The target is an expansin EXLX1 family cellulose-binding protein from Streptomyces, or possibly one domain of it.

Target sequence: MPPRRRRPRTAGLRPDRRPRGRPGAHHLDAGEPGPRRTRLRYKEGSTQWWCGIQVRNHRNPVATLEVRTGTTWRQLPRQEYNYFVSADGAGCGSDIRVKDIHGQTLTDTGIALTPNVDQPGRAQFTKR

Starting nanobody, numbered sequentially along the chain: EVQLVESGGGLVQAGGSLRLSCVASGIGASLNHMAWYRQPPGNERDWVATIVRSRTYYADSVKGRFTVSRDNAKNTLYLQMNSLEPEDTATYYCWDFLKDIWGQGTLVTVSS

This is the structural model for those sequences.
Amino acid sequence: MPPRRRRPRTAGLRPDRRPRGRPGAHHLDAGEPGPRRTRLRYKEGSTQWWCGIQVRNHRNPVATLEVRTGTTWRQLPRQEYNYFVSADGAGCGSDIRVKDIHGQTLTDTGIALTPNVDQPGRAQFTKR
Amino acid sequence: EVQLVESGGGLVQAGGSLRLSCVASGIGASLNHMAWYRQPPGNERDWVATIVRSRTYYADSVKGRFTVSRDNAKNTLYLQMNSLEPEDTATYYCWDFLKDIWGQGTLVTVSS
């Protein structure tokens, strides 16, 4: 079982560049406090046969996490420490869709199945 | 497909109470990922409450006065609204935010 781990702030590459984003001089644009992006982390021991996915740096409480399986989305059950688990490996390494308690939705592609690495999401929930 | 129908709205005096119902029907209907929203006349929709399995969350303006519950045997989500204020006047909607399905709404009017 993978232990809880914290990666140093290794900035993942910014895979998503919004054309209308502010210049890179300001991390907290428009006065919104807190982190500009969610982070996604695969739990220690994750493989294509079993994975745990954690959402970090979220501004609002996370309600659900889904993974893409073919053309559909599969909801993963929540476990301790906000890990969402695919016990049969379905969707591990695929696209990830997260909803907060307000129904705001963020979808991330290209999140590698690499355990214990904080990977940046494309965006962040609007604080409510 | 899943359908949601709200009921129980009406006219009530300030300080009064109402219980709204949201009945879910159709194949795959579930009440595990539900929210209540309201739209006051002439305004945008405001978040009221969310229930995710056994966890509940409330907007600050309704906390302590409103309670979300459900009866899975009846496929019904409830919103118990107590100590109603004129500012609670709105059309109330239930929403399955996982499936992105909204009900048609039920009007609540709170008079002074």

All the complexes described here are computed models, and the binding outcomes are predictions drawn from them, not measurements.

Arg53Lys/Tyr57Leu versus the starting design, in predicted binding: a large advantage to the starting design. Both positions lie in the binder's CDR2 loop, where Arg53 only grazes the target's Gln75 and Tyr57 rests against the target's Pro61 and Ile101. The mutant has no reliable modeled pose. Lysine keeps the charge, whereas leucine gives up a flat ring, so position 57 is the likelier cause, though the pair cannot separate them.

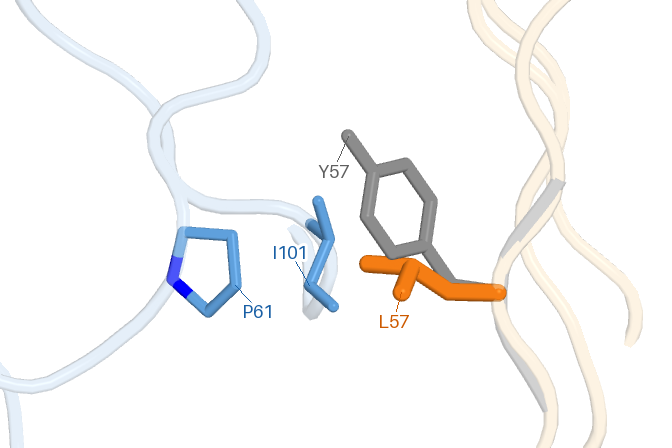
Tyr57Leu beside the target's Pro61 and Ile101, with the old side chain gray, the new one orange and target residues blue. These views use one predicted model apiece and draw its polar contacts as dashes; the text follows the consensus of the predictions, so the two can differ.

Compared with the working design, the binder carrying Arg55Glu/Tyr57Leu shows a large loss of predicted affinity. Arg55, also in CDR2, lies against the target's Arg78, bringing like charges together. Glutamate might be expected to relieve that repulsion, yet no convincing complex forms. Because Leu57 is present again, this says little about the charge reversal itself.

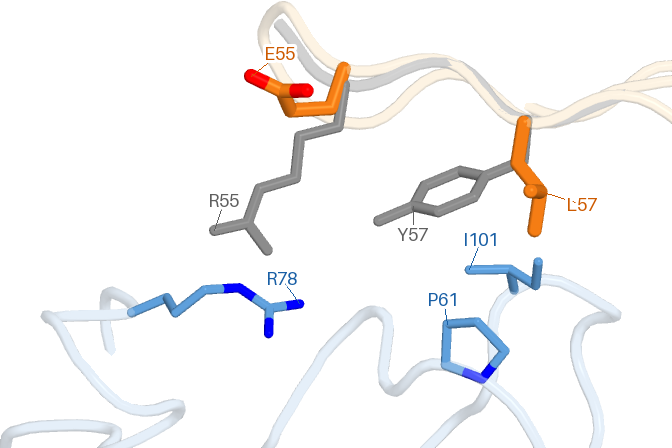
Arg55Glu/Tyr57Leu with the target's Pro61, Arg78 and Ile101.

The Thr50Val/Phe97Asn mutant is predicted to bind far more weakly. Thr50 in CDR2 touches the target's Ile101 and hydrogen-bonds to its backbone, while Phe97 in CDR3 covers the target's Ala63. Valine has threonine's shape without its hydroxyl, and asparagine puts a small polar group where a hydrophobic ring was. Either could explain why the mutant finds no dependable pose.

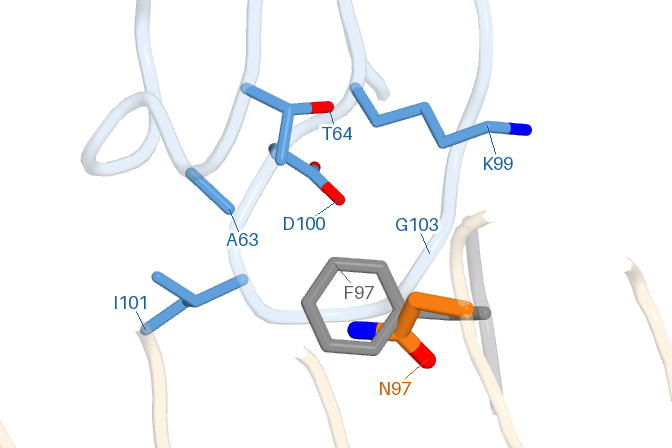
Phe97Asn with nearby target residues, including Ala63, Ile101 and Gly103.

Arg53Ile/Tyr57His versus the working design: a large predicted advantage to the working design. No trustworthy pose emerges. Arg53 has little contact to lose, which again points tentatively to position 57. Histidine keeps a ring there, but a smaller, more polar one that may suit the nonpolar Pro61 and Ile101 poorly.

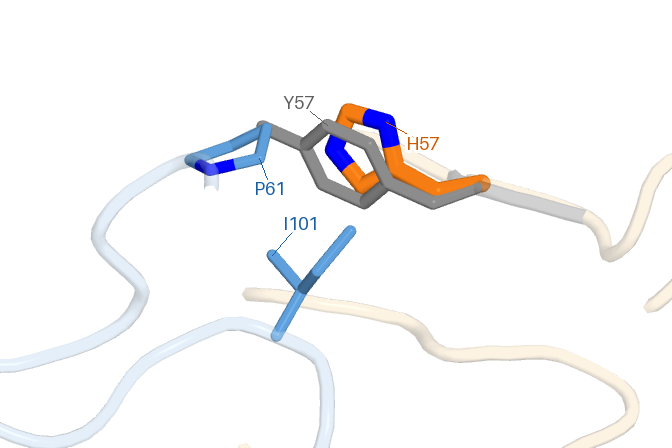
Tyr57His beside the target's Pro61 and Ile101.

Relative to the working design, the binder carrying Tyr57Asp loses much of its predicted affinity. This single replacement is enough to leave the binding mode unresolved, so position 57 matters in its own right. A short, charged aspartate probably cannot cover Pro61 and Ile101, and neither side chain can compensate it for the water it would shed.

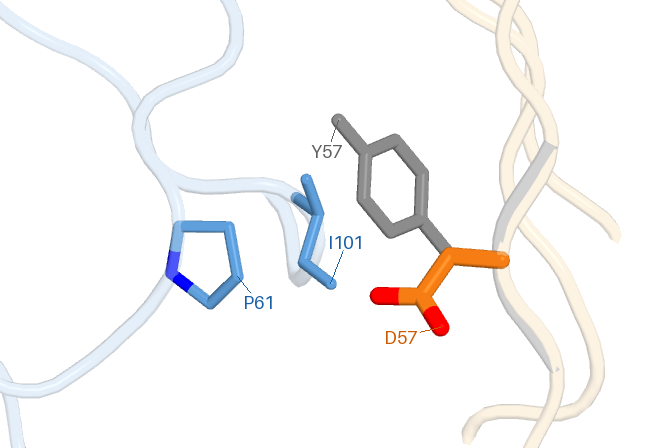
Tyr57Asp next to the target's Pro61 and Ile101.

The Tyr57Asp/Trp95Ile mutant shows greatly reduced binding in the prediction. Trp95 in CDR3 lies on the target's Gly103, where the lack of a side chain lets a ring approach the backbone. The mutant has no credible pose, but Asp57 alone already does that, so we learn only that Ile95 does not rescue it.

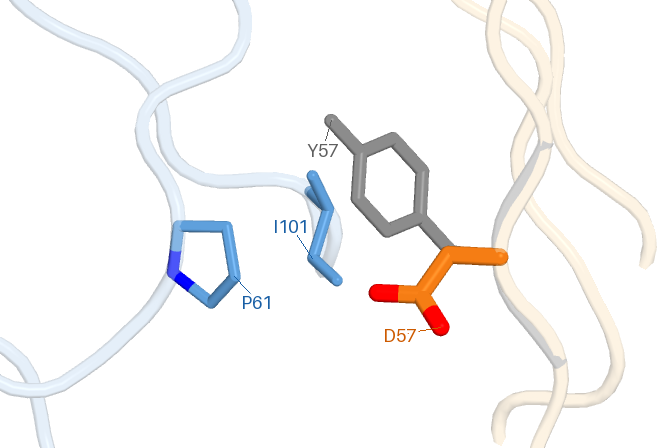
Tyr57Asp, from the Tyr57Asp/Trp95Ile mutant, with the target's Pro61 and Ile101.

His33Tyr versus the working design, in predicted binding: advantage to the mutant. His33 in CDR1 touches the target's Thr64 and hydrogen-bonds to Gln75, both strand residues. Tyrosine does the same and also packs against Gln75, while the binder's Phe97 gains contact with Gly103. The larger ring seems to fill this part of the interface better. Tyr33 becomes part of the working design.

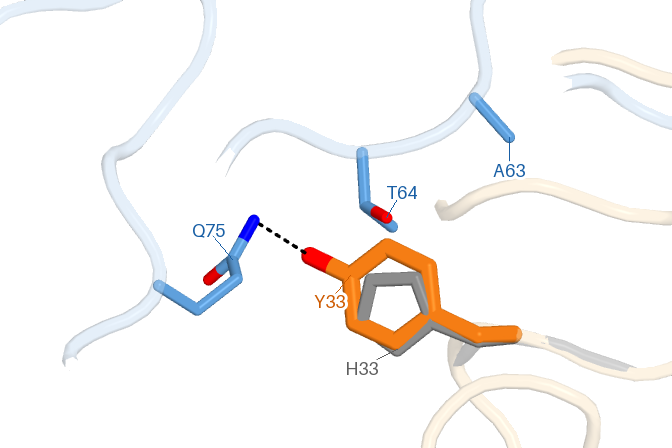
His33Tyr with the target's Ala63, Thr64 and Gln75.

Against this new working design, the binder carrying Tyr33His/Leu98Arg shows a steep drop in predicted affinity. It undoes the previous gain and replaces Leu98, a CDR3 residue that rests on the target's Thr64. No settled pose remains. Since the starting design docks with His33, suspicion falls on Arg98, a long, charged side chain in place of a compact hydrophobic one.

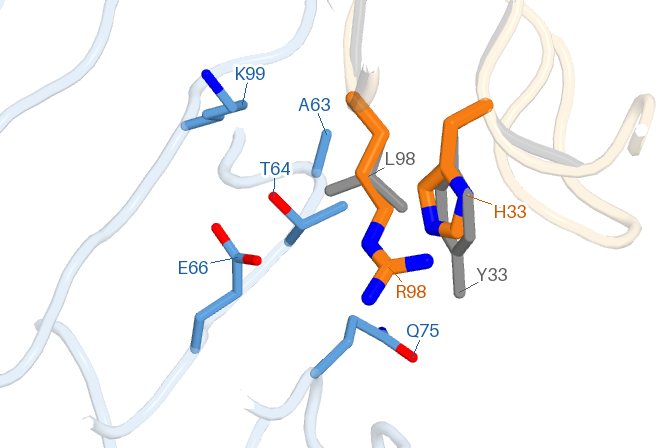
Tyr33His/Leu98Arg with nearby target residues, including Thr64, Gln75 and Lys99.

The Tyr33Arg mutant is expected to bind much more weakly. Tyr33 presses its ring against Thr64 and Gln75 and hydrogen-bonds to the latter, whereas the arginine mutant cannot be placed with any certainty. Arginine is a capable hydrogen-bond donor, so that ability is evidently not enough. A compact, neutral ring probably suits this surface better than a flexible, charged chain.

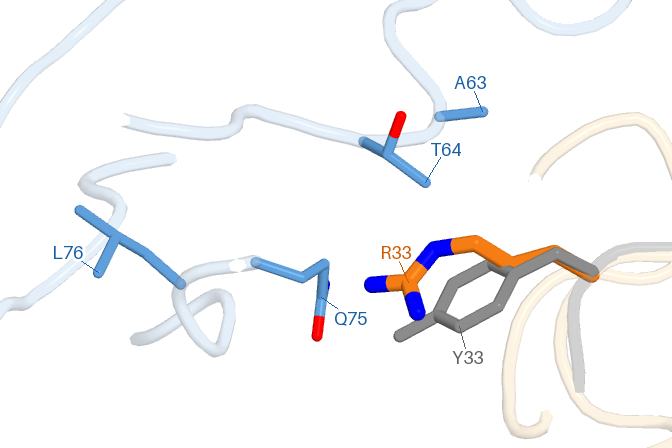
Tyr33Arg with the target's Ala63, Thr64, Gln75 and Leu76.

Phe97Tyr/Leu98His versus the working design: the prediction strongly favors the working design. Phe97 lies across the target's Ala63 and Gly103, with Leu98 alongside on Thr64. Both replacements add polarity to this hydrophobic stretch of CDR3, and the model yields no clear complex. Burying unpartnered polar groups is a plausible cause, but we cannot tell which replacement matters more.

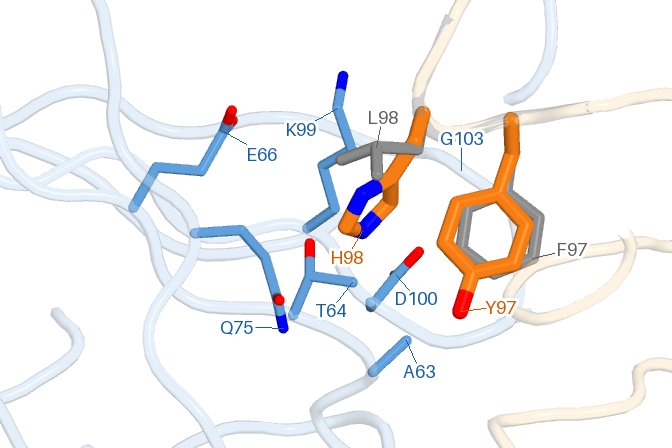
Phe97Tyr/Leu98His with nearby target residues, including Ala63, Thr64 and Gly103.

In comparison with the working design, the binder carrying Tyr57Ala/Phe97Trp shows a loss of predicted affinity. It docks, but differently. Position 57 leaves Pro61 and Ile101, and the alanine meets the target's Trp50. Position 97 leaves Ala63 and Gly103, and the tryptophan lies against the target's Lys43, Cys51 and Gly52, with hydrogen bonds involving backbone atoms at Lys43 and Glu44. Losing one ring while enlarging another may spoil the original fit, and the new contacts apparently do not make up for it.

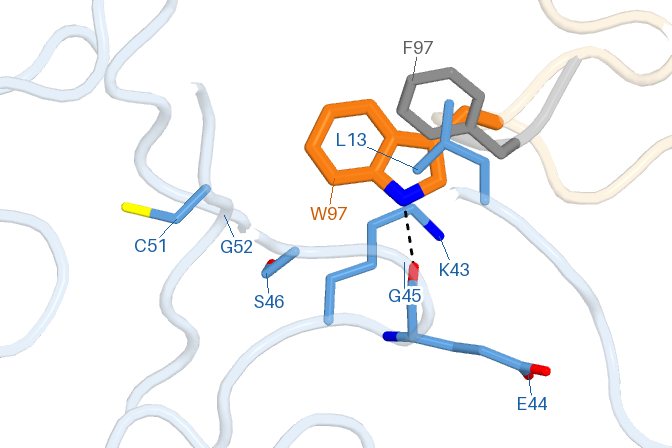
Phe97Trp with nearby target residues, including Lys43, Glu44, Cys51 and Gly52.

The Val52Tyr/Arg53His mutant shows sharply reduced predicted binding. Val52 in CDR2 sits against the target's Ala63, while Arg53 makes no lasting contact in the working design. The mutant lacks a reliable pose. A tyrosine may be too bulky for the space valine occupies, although a contribution from His53 cannot be excluded.

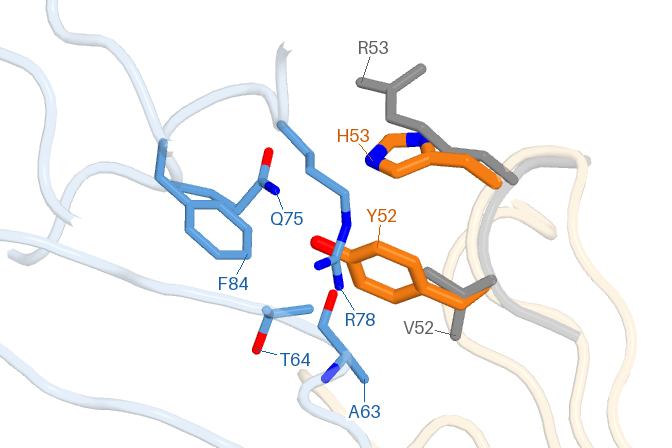
Val52Tyr/Arg53His with nearby target residues, including Ala63, Gln75 and Arg78.

Tyr57Phe/Leu98Arg versus the working design, in predicted binding: a wide margin for the working design. Phenylalanine keeps the ring that covers Pro61 and Ile101 and drops only the hydroxyl. Replacing the leucine on Thr64 with arginine is far more drastic. As with the earlier Arg98 mutant, no convincing pose appears, which makes that replacement the stronger suspect.

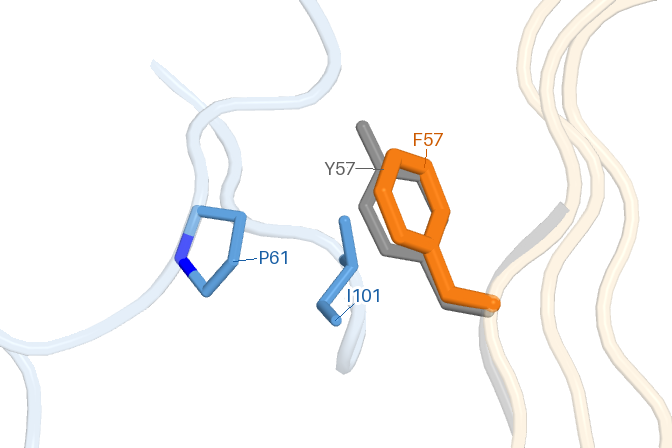
Tyr57Phe beside the target's Pro61 and Ile101.

Compared with the working design, the binder carrying Tyr57Ile shows a large fall in predicted affinity. Isoleucine is hydrophobic, like the Pro61 and Ile101 surface that Tyr57 covers, yet this replacement alone leaves no well-defined complex. The inference is that shape matters too. A broad aromatic face can stack on proline and reach the neighboring isoleucine, which a short, branched chain may not manage.

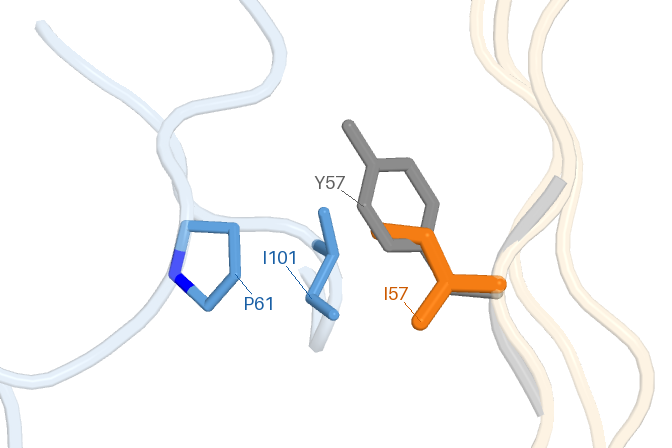
Tyr57Ile beside the target's Pro61 and Ile101.

The Tyr33Phe/Arg53Gly mutant shows improved predicted binding. Phe33 still lies against Thr64 and Gln75 but has no hydrogen bond to Gln75, so that bond appears dispensable. Position 53 has no persistent target contact before or after. The pose shifts, and Phe97 loses its contact with Gly103. These contacts do not explain the gain; glycine may let CDR2 relax, but neither replacement is tested alone. Both enter the working design.

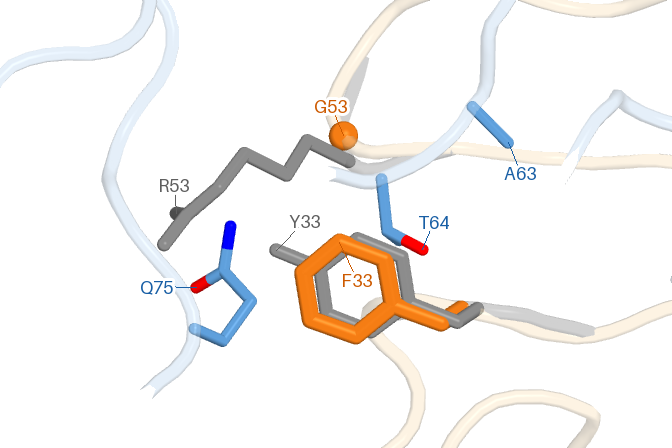
Tyr33Phe/Arg53Gly with the target's Ala63, Thr64 and Gln75.

Tyr57Phe/Trp95Tyr versus the working design: predicted advantage to the mutant. Phe57 covers Pro61 and Ile101 as tyrosine did, while Tyr95 gives up tryptophan's contact with Gly103 and gains no steady partner. The binder adopts a different pose, in which Phe33 touches Ala63, Thr64, Lys99 and Ile101, and Phe97 lies on His102 and Gly103. A smaller residue at 95 may permit this seating, but the credit belongs to the pair, and both are kept. The result also supports Arg98 as the problem in Tyr57Phe/Leu98Arg.

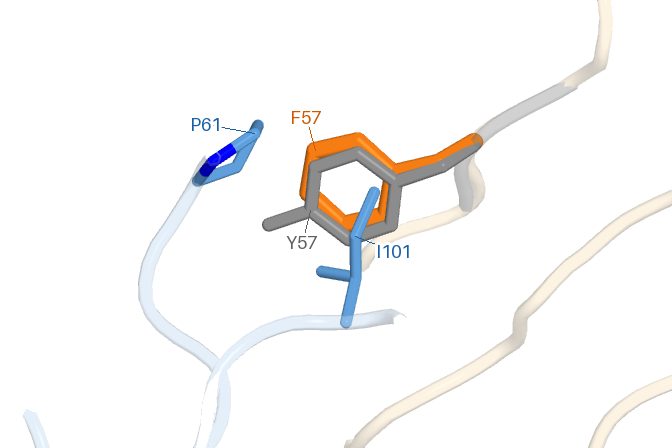
Tyr57Phe with the target's Pro61 and Ile101.

Relative to the updated working design, the binder carrying Phe33Thr shows a loss of predicted affinity. Phe33 spans Ala63, Thr64, Lys99 and Ile101, whereas threonine only brushes Ala63 and Thr64, and the pose changes. The small side chain probably cannot bridge these two segments of the target, so the working design keeps its phenylalanine.

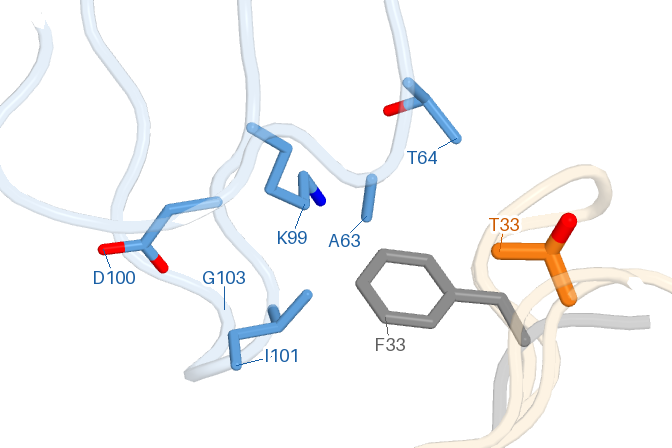
Phe33Thr with nearby target residues, including Ala63, Thr64, Lys99 and Ile101.

The best design overall therefore differs from the start by His33Phe/Arg53Gly/Tyr57Phe/Trp95Tyr. It is predicted to bind far better than the starting nanobody, and its interface is modeled with confidence.

Final sequence: EVQLVESGGGLVQAGGSLRLSCVASGIGASLNFMAWYRQPPGNERDWVATIVGSRTFYADSVKGRFTVSRDNAKNTLYLQMNSLEPEDTATYYCYDFLKDIWGQGTLVTVSS

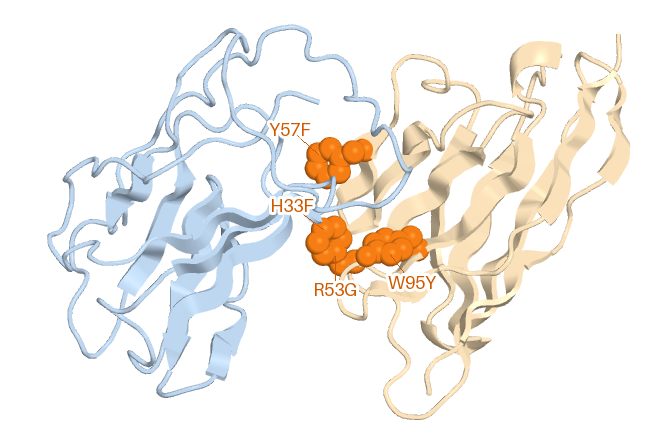
The whole final complex, with the target pale blue, the binder pale orange and the side chains that differ from the start as orange spheres.

The predictions favor a binder that lays uncharged, largely aromatic side chains over two stretches of the target, Pro61 to Thr64 and Lys99 to Gly103, with Ile101 at the center. The clearest preferences are at binder positions 33 and 57. Position 33 does best with phenylalanine or tyrosine, less well with histidine or threonine, and poorly with arginine. Position 57 calls for phenylalanine or tyrosine over Pro61 and Ile101; aspartate and isoleucine each lower predicted binding on their own, and leucine, histidine and alanine appear only in weaker mutants.

Around these rings, the favored design keeps the framework's Trp47 against Ile101 and His102, Thr50 hydrogen-bonded to the Ile101 backbone, a small Val52 on Ala63, and Phe97 on His102 and Gly103. Arg55 hydrogen-bonds to the backbone of Val62 and Ala63, despite lying near the like-charged Arg78. None of these residues is replaced alone, so the case for them rests on modeled contacts and, for some, paired replacements. Gly53 and Tyr95 come with predicted gains without steadily touching the target, and may act through the pose. The models advise against losing the rings at 33 and 57 and, more tentatively, against adding bulk at 52 or introducing polar or charged side chains at 97 and 98.